Antibody design against the helix and strand face of a bacterial EndoU nuclease domain

The antibody covers a surface where a short helix lies beside a strand near the target's C-terminus, presenting a mix of hydrophobic side chains, lysines and exposed backbone. The target is an EndoU nuclease domain-containing protein from Flavobacteriaceae, possibly just one domain of it, and the binder is an Fv of 240 residues.

Target sequence: MLPRNWSLERIKEEVAWVYENTVAKGVDPDFINSKGHKFYDGLTSEKSFRIRIEIKNENIINAHPKL

Starting heavy and light chains: VH: QVQLQESGPGLVKPSETLSLTCTVSGGSVSSRNSNWGWIRQPPGKGLEWIGSILYGEYTNYNPSLKSRVTISVDTSKNQFSLKMNSMTAADTAVYYCARGEPPSESEEVFFGNNYFAYWGQGTLVTVSS VL: QSALTQPPSVSGAPGQRVAISCTGSSAKIRISNNVHWYQQLPRTAPKLLIYGNDDRASGVPDRFSGSQSGTSASLVITGLQPEDEADYFCQSVLFLSFPAVFGTGTKVTVL

Backbone model:
Amino acid sequence: MLPRNWSLERIKEEVAWVYENTVAKGVDPDFINSKGHKFYDGLTSEKSFRIRIEIKNENIINAHPKL
Amino acid sequence: QVQLQESGPGLVKPSETLSLTCTVSGGSVSSRNSNWGWIRQPPGKGLEWIGSILYGEYTNYNPSLKSRVTISVDTSKNQFSLKMNSMTAADTAVYYCARGEPPSESEEVFFGNNYFAYWGQGTLVTVSS
Amino acid sequence: QSALTQPPSVSGAPGQRVAISCTGSSAKIRISNNVHWYQQLPRTAPKLLIYGNDDRASGVPDRFSGSQSGTSASLVITGLQPEDEADYFCQSVLFLSFPAVFGTGTKVTVL
């Protein structure tokens, strides 16, 4: 699912993009797990696919492609 | 249990390259849901992160060391390694390898918690003429 | 690149409470830090105590707790014991993820 030509820096940039367009804008989480972690799904900057960001309290602890 | 063991020379001459290896047991070095790092500590001083292999394939380095550091993996030996060029007396330190716990159950992880749950015992590297 | 700042030392008598701060640069932090804490007993490798700001590692007593607010994090030890005398390091990334920076370290002395 991850584009094969993405560098680590591109991955960081795209995660930041999704964060700024979901979490930072105060949208509601798409899912909350049993530990209370909040998950936010957002499109990449090119709108090619979604990335899911996992938030514990106010801190990002993981991000991955949403299938 | 994951266990890590550093190996390599304890003495390196100035300007030469340090080469250290970390042997991993009780886990796979190629696991995409954890990270593998090198950290050093000059005698009597604090911890300095050198670099890590993230999620089985992405290397990330301390910007202050990046120009002279390479971290690599040998999956056939279940090892990861550190090379650091142009060693000086300031690079004398205990060198640790370490492994982080996975941040989630996902096999594909871009970004996650990057703490180090398991540490090797450390190996002292002295840079001296 | 900024280091995470910790007080050089704190002290307390057995049974008392001590707190260790860990402060990072706050300018334009858009991806929140995750702060981890390590204990280093004399002449040993560091040991994970707290991860993800407030989760205790396996086997860590509940007298150790962590918290994070804004650009600062705190490790608190209640019921201070002689065996808690050690160096304590926070660790986090200054930007997007991946271990980049350790704190300057705090020596805890038990009086």
């Amino acid at each position: 699912m991850l584009p094969r030509n993405w560098s680590l820096e591109r991955i960081k940039e795209e995660v930041a993009w999704v964060y700024e367009n979901t979490v930072a804008k105060g949208v509601d989480p798409d899912f909350i797990n049993s530990k209370g972690h909040k998950f936010y799904d957002g499109l990449t900057s090119e709108k090619s696919f979604r990335i899911r960001i996992e938030i514990k309290n106010e801190n990002i602890i993981n991000a991955h492609p949403k299938l | 249990q994951v266990q890590l063991q550093e190996s390599g020379p304890g003495l390196v001459k100035p300007s030469e390259t340090l080469s250290l290896t970390c042997t991993v047991s009780g886990g796979s070095v190629s696991s995409r849901n954890s990270n593998w790092g090198w950290i050093r500590q000059p005698p009597g001083k604090g911890l300095e992160w050198i670099g890590s292999i993230l999620y089985g394939e992405y290397t990330n380095y301390n910007p202050s060391l990046k120009s002279r550091v390479t971290i690599s993996v040998d999956t056939s030996k279940n090892q990861f390694s550190l090379k650091m060029n142009s060693m000086t007396a300031a690079d004398t330190a205990v060198y640790y390898c370490a492994r982080g716990e996975p941040p989630s159950e996902s096999e594909e992880v871009f970004f996650g918690n990057n703490y180090f749950a398991y540490w090797g015992q450390g190996t002292l590297v002295t840079v001296s003429s | 690149q900024s280091a995470l700042t910790q007080p050089p030392s704190v002290s307390g008598a057995p049974g008392q409470r001590v707190a260790i701060s860990c402060t990072g640069s706050s300018a334009k932090i858009r991806i929140s830090n995750n702060v981890h804490w390590y204990q280093q007993l004399p002449r040993t490798a560091p040991k994970l105590l707290i991860y993800g700001n407030d989760d205790r590692a396996s086997g860590v007593p509940d007298r150790f707790s962590g918290s994070q607010s804004g650009t600062s994090a705190s490790l608190v030890i209640t019921g201070l014991q002689p065996e808690d005398e050690a160096d304590y390091f926070c660790q986090s990334v200054l930007f997007l993820s991946f271990p980049a920076v350790f704190g300057t370290g705090t020596k805890v002395t038990v009086l």

All structures and effects described here come from computational prediction, not from measurement. Numbering runs sequentially along each chain. Antibody residues are labelled heavy or light, and unlabelled residues belong to the target.

At the start, heavy CDR-H3 hydrogen bonds to the backbone of the target strand at I61 and A63. Heavy CDR-H2 and light CDR-L3 rest against the helix around L8 to A16, while light CDR-L1 and CDR-L2 meet N59 and K56. Each mutant is compared with the parent sequence, meaning the best design up to that point.

The first mutant combines heavy G100E, E105D and N113D, all in CDR-H3, and predicted affinity increases. Heavy D105 forms a salt bridge with K35, where the glutamate had no stable partner. Heavy D113 stays against I61 but moves its backbone hydrogen bond from I61 to I60, and heavy E100 makes no lasting contact. The new ion pair is a plausible contributor, though the loop also adjusts elsewhere. All three changes enter the parent sequence.

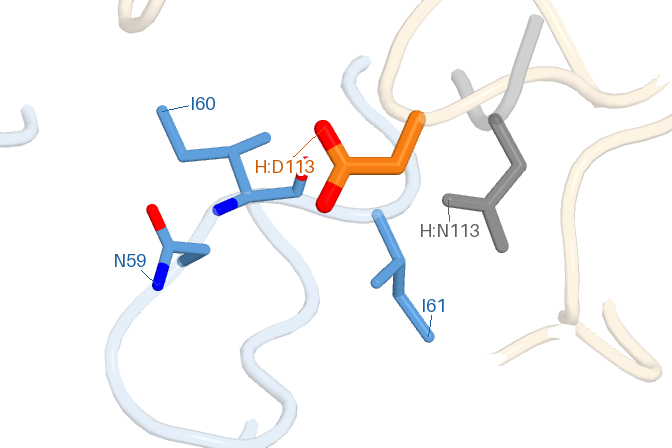
Heavy N113D beside target N59, I60 and I61, with the old side chain in gray, the new one in orange and the target's residues in blue. The close-ups each come from a single predicted structure, whose polar contacts are dashed; only those that persist from model to model count as bonds in the text.

Heavy P103V with light D55E is predicted to be helpful, and both are carried forward. Valine in CDR-H3 lies against I61 as proline did, and neighbouring heavy S104 gains contact with I61 and N62. Light position 55 gives up its salt bridge to K56. Removing the proline's constraint may let the loop settle better on the strand.

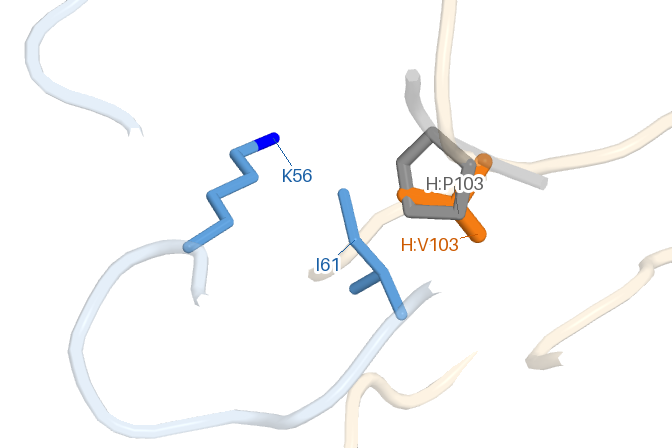
Heavy P103V with target K56 and I61.

With heavy E57R and Y115F, computed binding stays about level, so the parent sequence is unchanged. The arginine in CDR-H2 reaches the backbone of R4, which the glutamate did not, while neither ring at heavy 115 engages the target. A hydrogen bond at the exposed rim may be worth little because water competes for it.

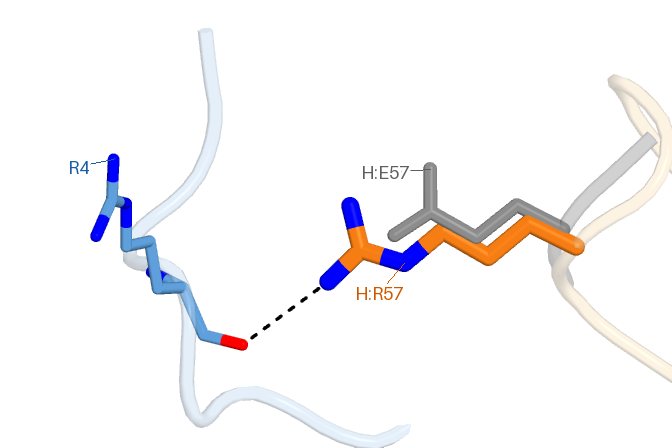
Heavy E57R with target R4.

Heavy D113N together with light S97G is predicted to destabilize the complex greatly. The aspartate's backbone hydrogen bond, by now back on I61, disappears, and the asparagine only grazes the strand. Glycine in CDR-L3 loses the serine's contact with K12, and heavy N60 stops bonding to that lysine. Strand and helix contacts both suffer, so either change could be responsible.

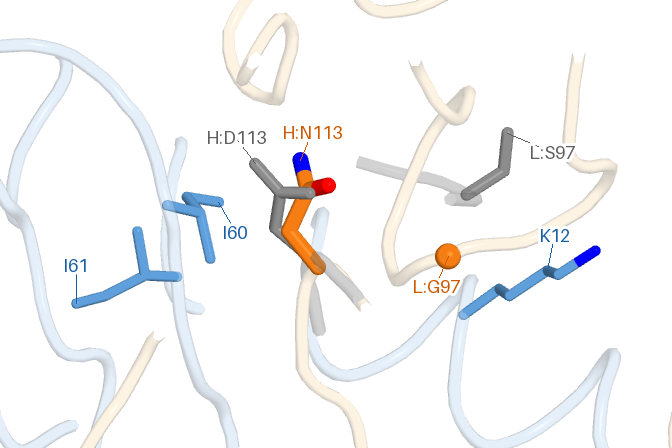
Heavy D113N and light S97G with target K12, I60 and I61.

Predicted affinity decreases for heavy F110I with light F95Y. Isoleucine in CDR-H3 keeps L2, H64 and the hydrogen bond to N62, but no longer reaches I11 as the ring did. In CDR-L3, tyrosine only brushes Y19, against which phenylalanine sat firmly. Looser hydrophobic packing at both sites is a likely explanation.

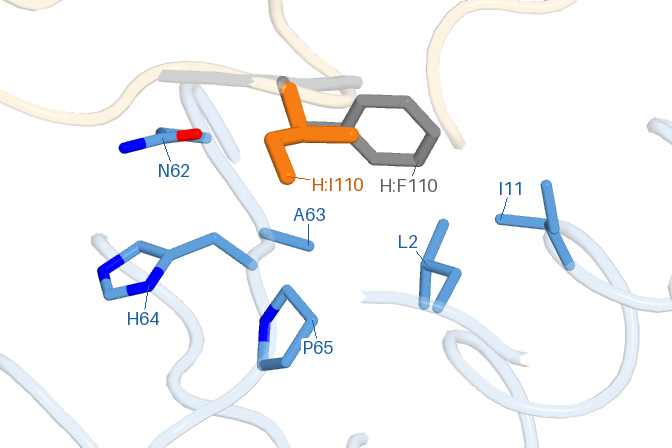
Heavy F110I with target L2, I11, N62, A63, H64 and P65.

The pair heavy Y58F and E108D is predicted to be harmless, but is not kept. Phenylalanine in CDR-H2 retains I11 and lets go of L2. Aspartate in CDR-H3 reproduces the glutamate's contact with H64 and its backbone bond to N62. Neither the hydroxyl nor the longer acid appears essential.

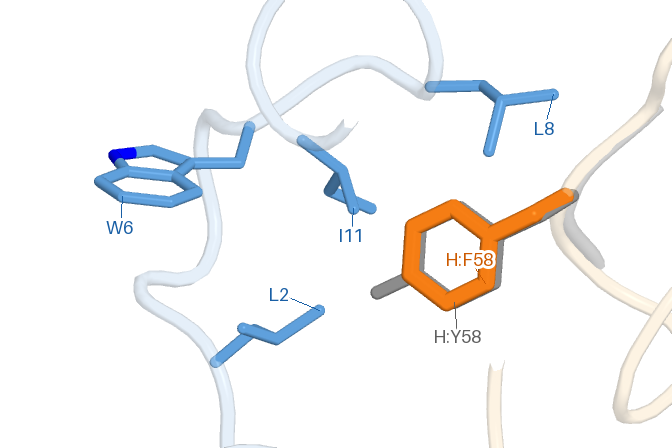
Heavy Y58F with target L2, W6, L8 and I11.

Computed binding goes down sharply with heavy V103F and D113A. Both positions still contact I61, the alanine preserves the backbone bond, and the ring adds K56. Nearby, heavy S104 leaves I61 and heavy S106 loses its hydrogen bond to E54. The bulkier ring may displace the loop, or the missing acid may matter, but the contacts do not account for so large a drop.

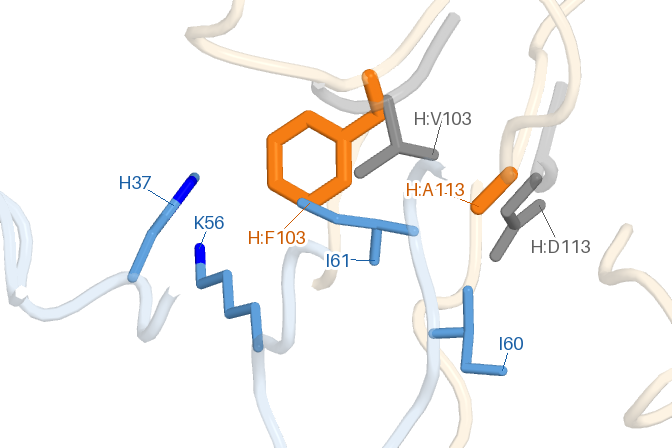
Heavy D113A and V103F with target H37, K56, I60 and I61.

Heavy S104R, light F95Y and light S97T together are predicted to be very harmful. In the parent sequence, heavy S104 bonds to E54 and fits against I61 and N62, while the two light residues meet Y19 and K12. The mutant cannot be placed reliably on the target, so its contacts are unknown. Arginine may be too large for the serine's space, though that is only a guess.

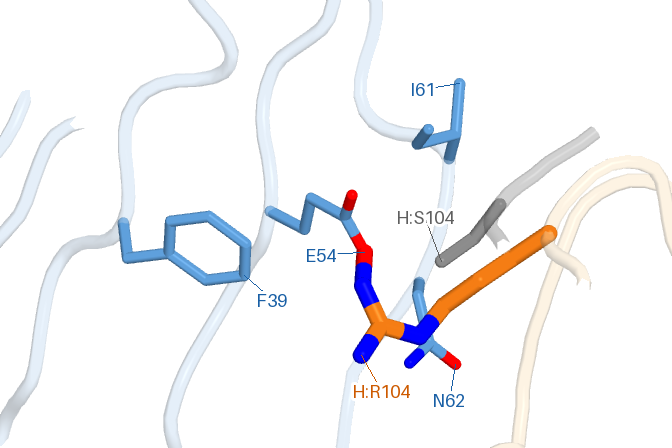
Heavy S104R with target F39, E54, I61 and N62.

Heavy N60S and light S32G leave predicted affinity essentially unchanged and are set aside. The shorter serine in CDR-H2 loses the hydrogen bond to K12 and most of the contact with L8, apparently at little cost. Light position 32 in CDR-L1 bonds to N59 through its backbone, which glycine can do equally well.

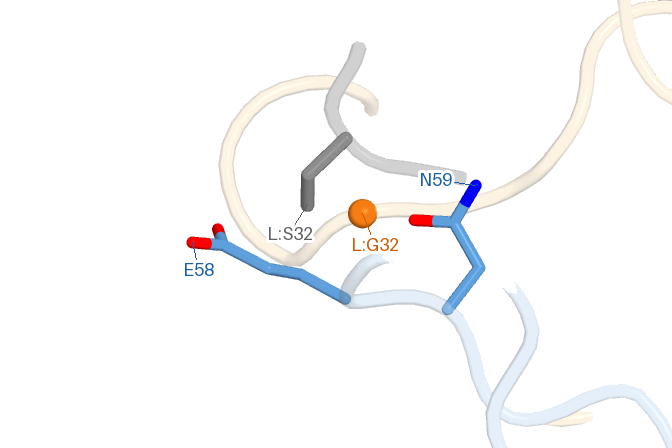
Light S32G with target E58 and N59.

Heavy Y55N with light P99D is predicted to stabilize the complex greatly, and both join the parent sequence. The proline in CDR-L3 made no lasting contact, whereas aspartate forms a salt bridge with K12. Heavy position 55 has no stable target partner before or after. Pairing the helix lysine with an acid is the visible explanation, although indirect effects of either change remain possible.

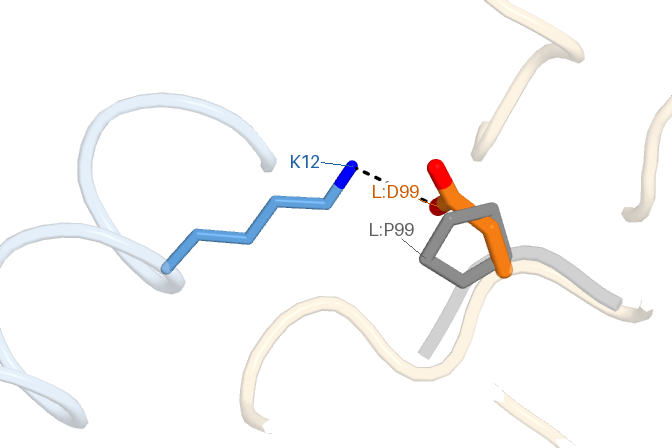
Light P99D with target K12.

Computed binding hardly moves with heavy S106Y, light N33F and light N34H, and the parent sequence stands. Tyrosine trades the serine's bond to E54 for one to R52 and spreads across F31, F39 and H64. In CDR-L1, two marginal asparagine contacts give way to a backbone bond to N59 and histidine packing against K56 and N59. The extra contact brings no net predicted gain.

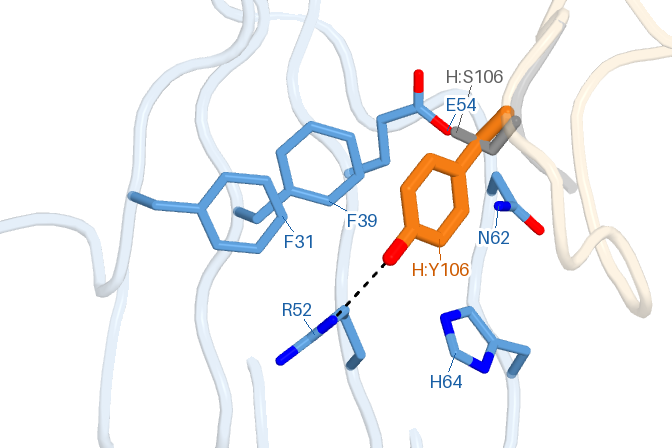
Heavy S106Y with target F31, F39, R52, E54, N62 and H64.

Light R30F plus L96V is predicted to be harmful. Phenylalanine in CDR-L1 cannot replace the arginine's hydrogen bond to Y19 and only skims N59. Valine in CDR-L3 touches V15 and A16, but gives up the leucine's reach to Y19 and I60. Both changes thus withdraw from Y19, which may explain the loss.

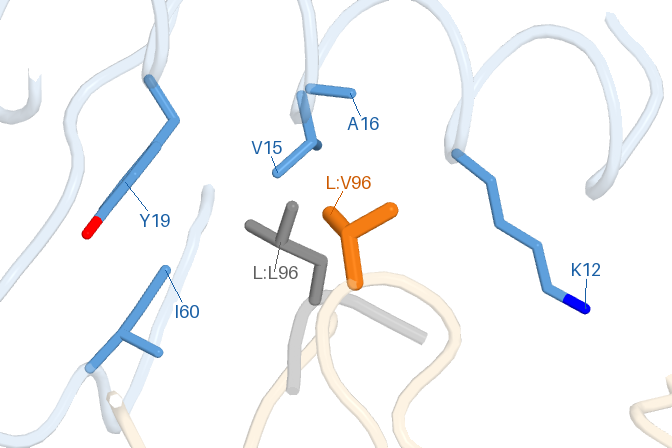
Light L96V with target K12, V15, A16, Y19 and I60.

Lengthening two acids, heavy D105E and D113E, is predicted to be harmless, and the aspartates stay. Heavy E105 keeps the salt bridge to K35 and is no longer close to the like charge of E54. Heavy E113 keeps both its packing and its backbone bond with I61. Either length seems acceptable at these positions.

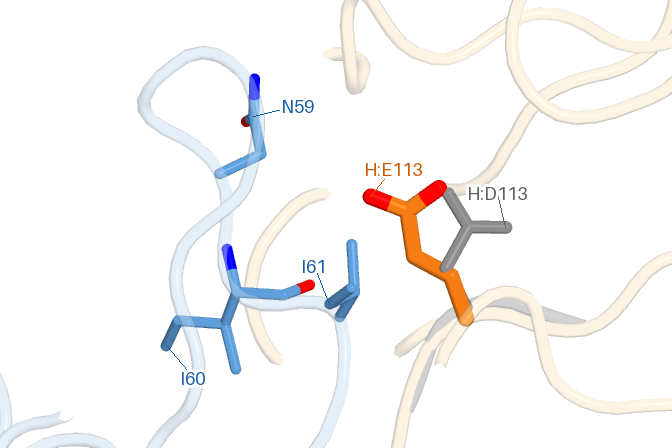
Heavy D113E with target N59, I60 and I61.

For heavy F110L with light R30M, computed binding goes down. Leucine, like isoleucine earlier, holds L2, N62 and H64 but falls short of I11. Methionine loses the arginine's bond to Y19 and finds no replacement. Both losses echo earlier mutants, though their shares cannot be separated.

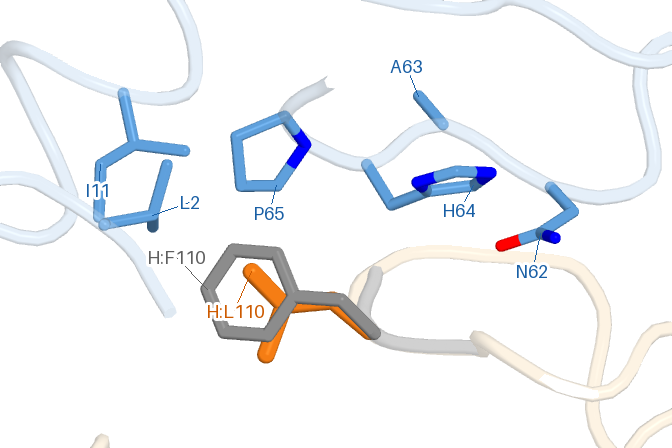
Heavy F110L with target L2, I11, N62, A63, H64 and P65.

Predicted affinity decreases steeply with heavy D105E and F111R. The glutamate still pairs with K35 and was tolerated in an earlier mutant, so suspicion falls on the arginine. Heavy F111 lies against L8 and K12 and makes a backbone bond with A63; arginine loses all of these and touches only N62. Adjacent heavy F110 also leaves L2. A positive charge probably suits this largely hydrophobic site beside a lysine poorly.

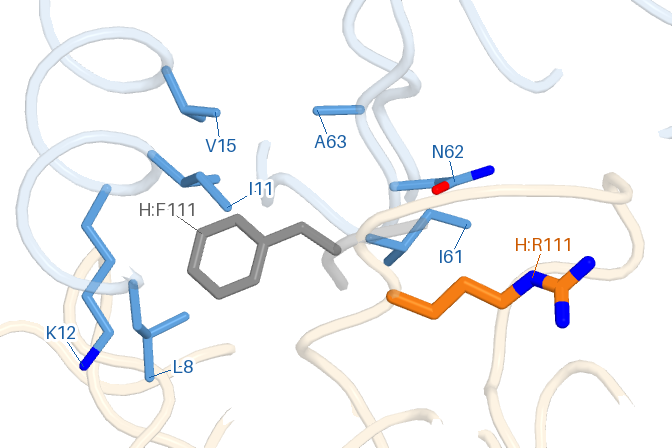
Heavy F111R with target L8, I11, K12, V15, I61, N62 and A63.

Heavy L54I and light I29K are predicted to be helpful and become part of the parent sequence. Isoleucine in CDR-H2 packs against L8, which leucine scarcely reached. Light position 29 has no stable target contact in either form, but its neighbour light R30 gains a hydrogen bond to N59. Closer hydrophobic fit, an adjusted CDR-L1 or both could supply the gain.

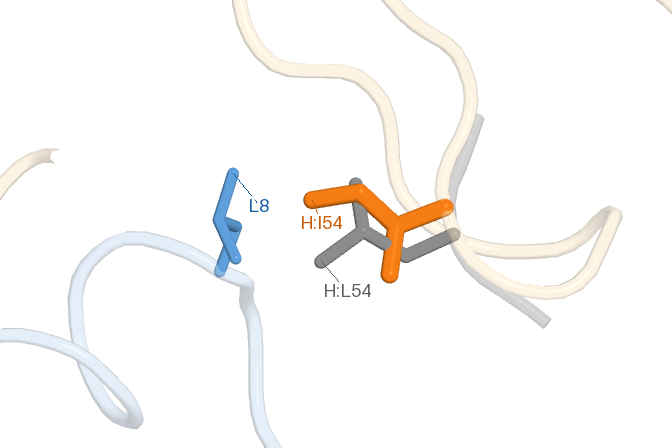
Heavy L54I with target L8.

The combination of heavy Y58V, heavy S106R and light F95E is predicted to destabilize the complex severely. Valine keeps L8 and I11, although heavy I54 loses L8. Arginine gives up the serine's bond to E54 and brings its charge near R52. Glutamate exchanges ring packing against Y19 and I60 for a bond to N59, and light R30 loses its hydrogen bonds. Charge repulsion and lost hydrophobic cover may both contribute.

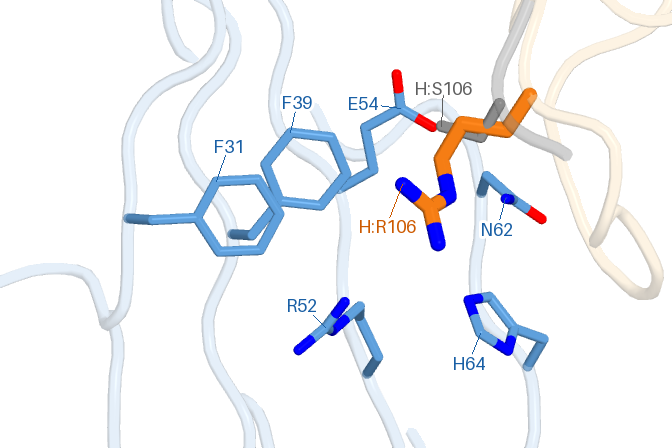
Heavy S106R with target F31, F39, R52, E54, N62 and H64.

With heavy F111Y and light R30A, predicted affinity decreases. Tyrosine retains the phenylalanine's contacts with L8, K12 and A63. Alanine removes the arginine's bonds to N59 and the E58 backbone, and light S32 and N33 lose contacts with N59 and N57. This points toward the alanine, although a cost for burying the hydroxyl cannot be excluded.

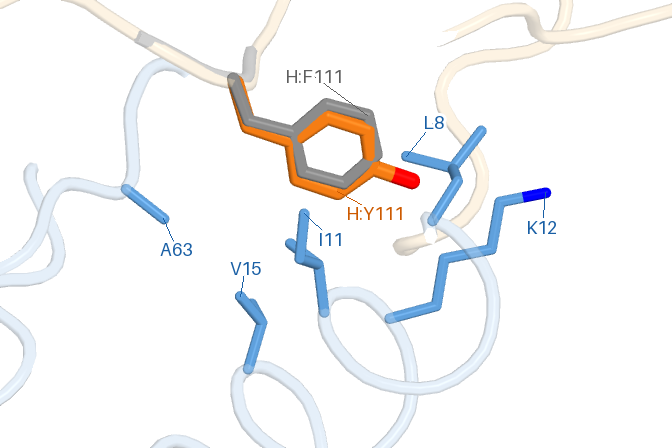
Heavy F111Y with target L8, I11, K12, V15 and A63.

The best design overall carries heavy L54I, Y55N, G100E, P103V, E105D and N113D, with light I29K, D55E and P99D. Its predicted binding is far stronger than that of the starting design, and its interface is modelled with confidence.

Final heavy and light chains: VH: QVQLQESGPGLVKPSETLSLTCTVSGGSVSSRNSNWGWIRQPPGKGLEWIGSIINGEYTNYNPSLKSRVTISVDTSKNQFSLKMNSMTAADTAVYYCAREEPVSDSEEVFFGDNYFAYWGQGTLVTVSS VL: QSALTQPPSVSGAPGQRVAISCTGSSAKKRISNNVHWYQQLPRTAPKLLIYGNDERASGVPDRFSGSQSGTSASLVITGLQPEDEADYFCQSVLFLSFDAVFGTGTKVTVL

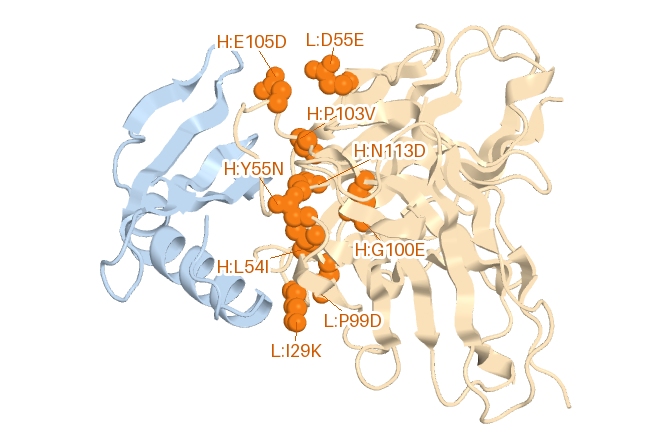
The whole final complex, with the target in pale blue, the binder in pale orange and side chains that differ from the start as orange spheres.

The predictions favor a CDR-H3 that hydrogen bonds along the target strand at I61 to A63, with hydrophobic side chains covering the adjoining helix. Phenylalanine suits heavy 110, where it reaches L2, I11 and H64, and heavy 111, against L8 and K12. Heavy I54 and Y58 add cover over L8, while light F95 and L96 serve V15, A16, Y19 and I60. Compact residues at heavy 103 and 104 fit against I61.

Among polar positions, the predictions favor an acid at heavy 105 facing K35, an acid at heavy 113, and arginine at light 30 bonding near E58 and N59. Aspartate at light 99 accompanies the largest predicted gain, although its salt bridge to K12 is not evident in the final model.

The changes to avoid are aliphatic replacements for heavy F110, arginine at heavy 104, 106 or 111, more polar residues at light 95, and removal of the heavy 113 acid or light R30. Each was tested alongside other changes, so these are inferred tendencies rather than isolated effects.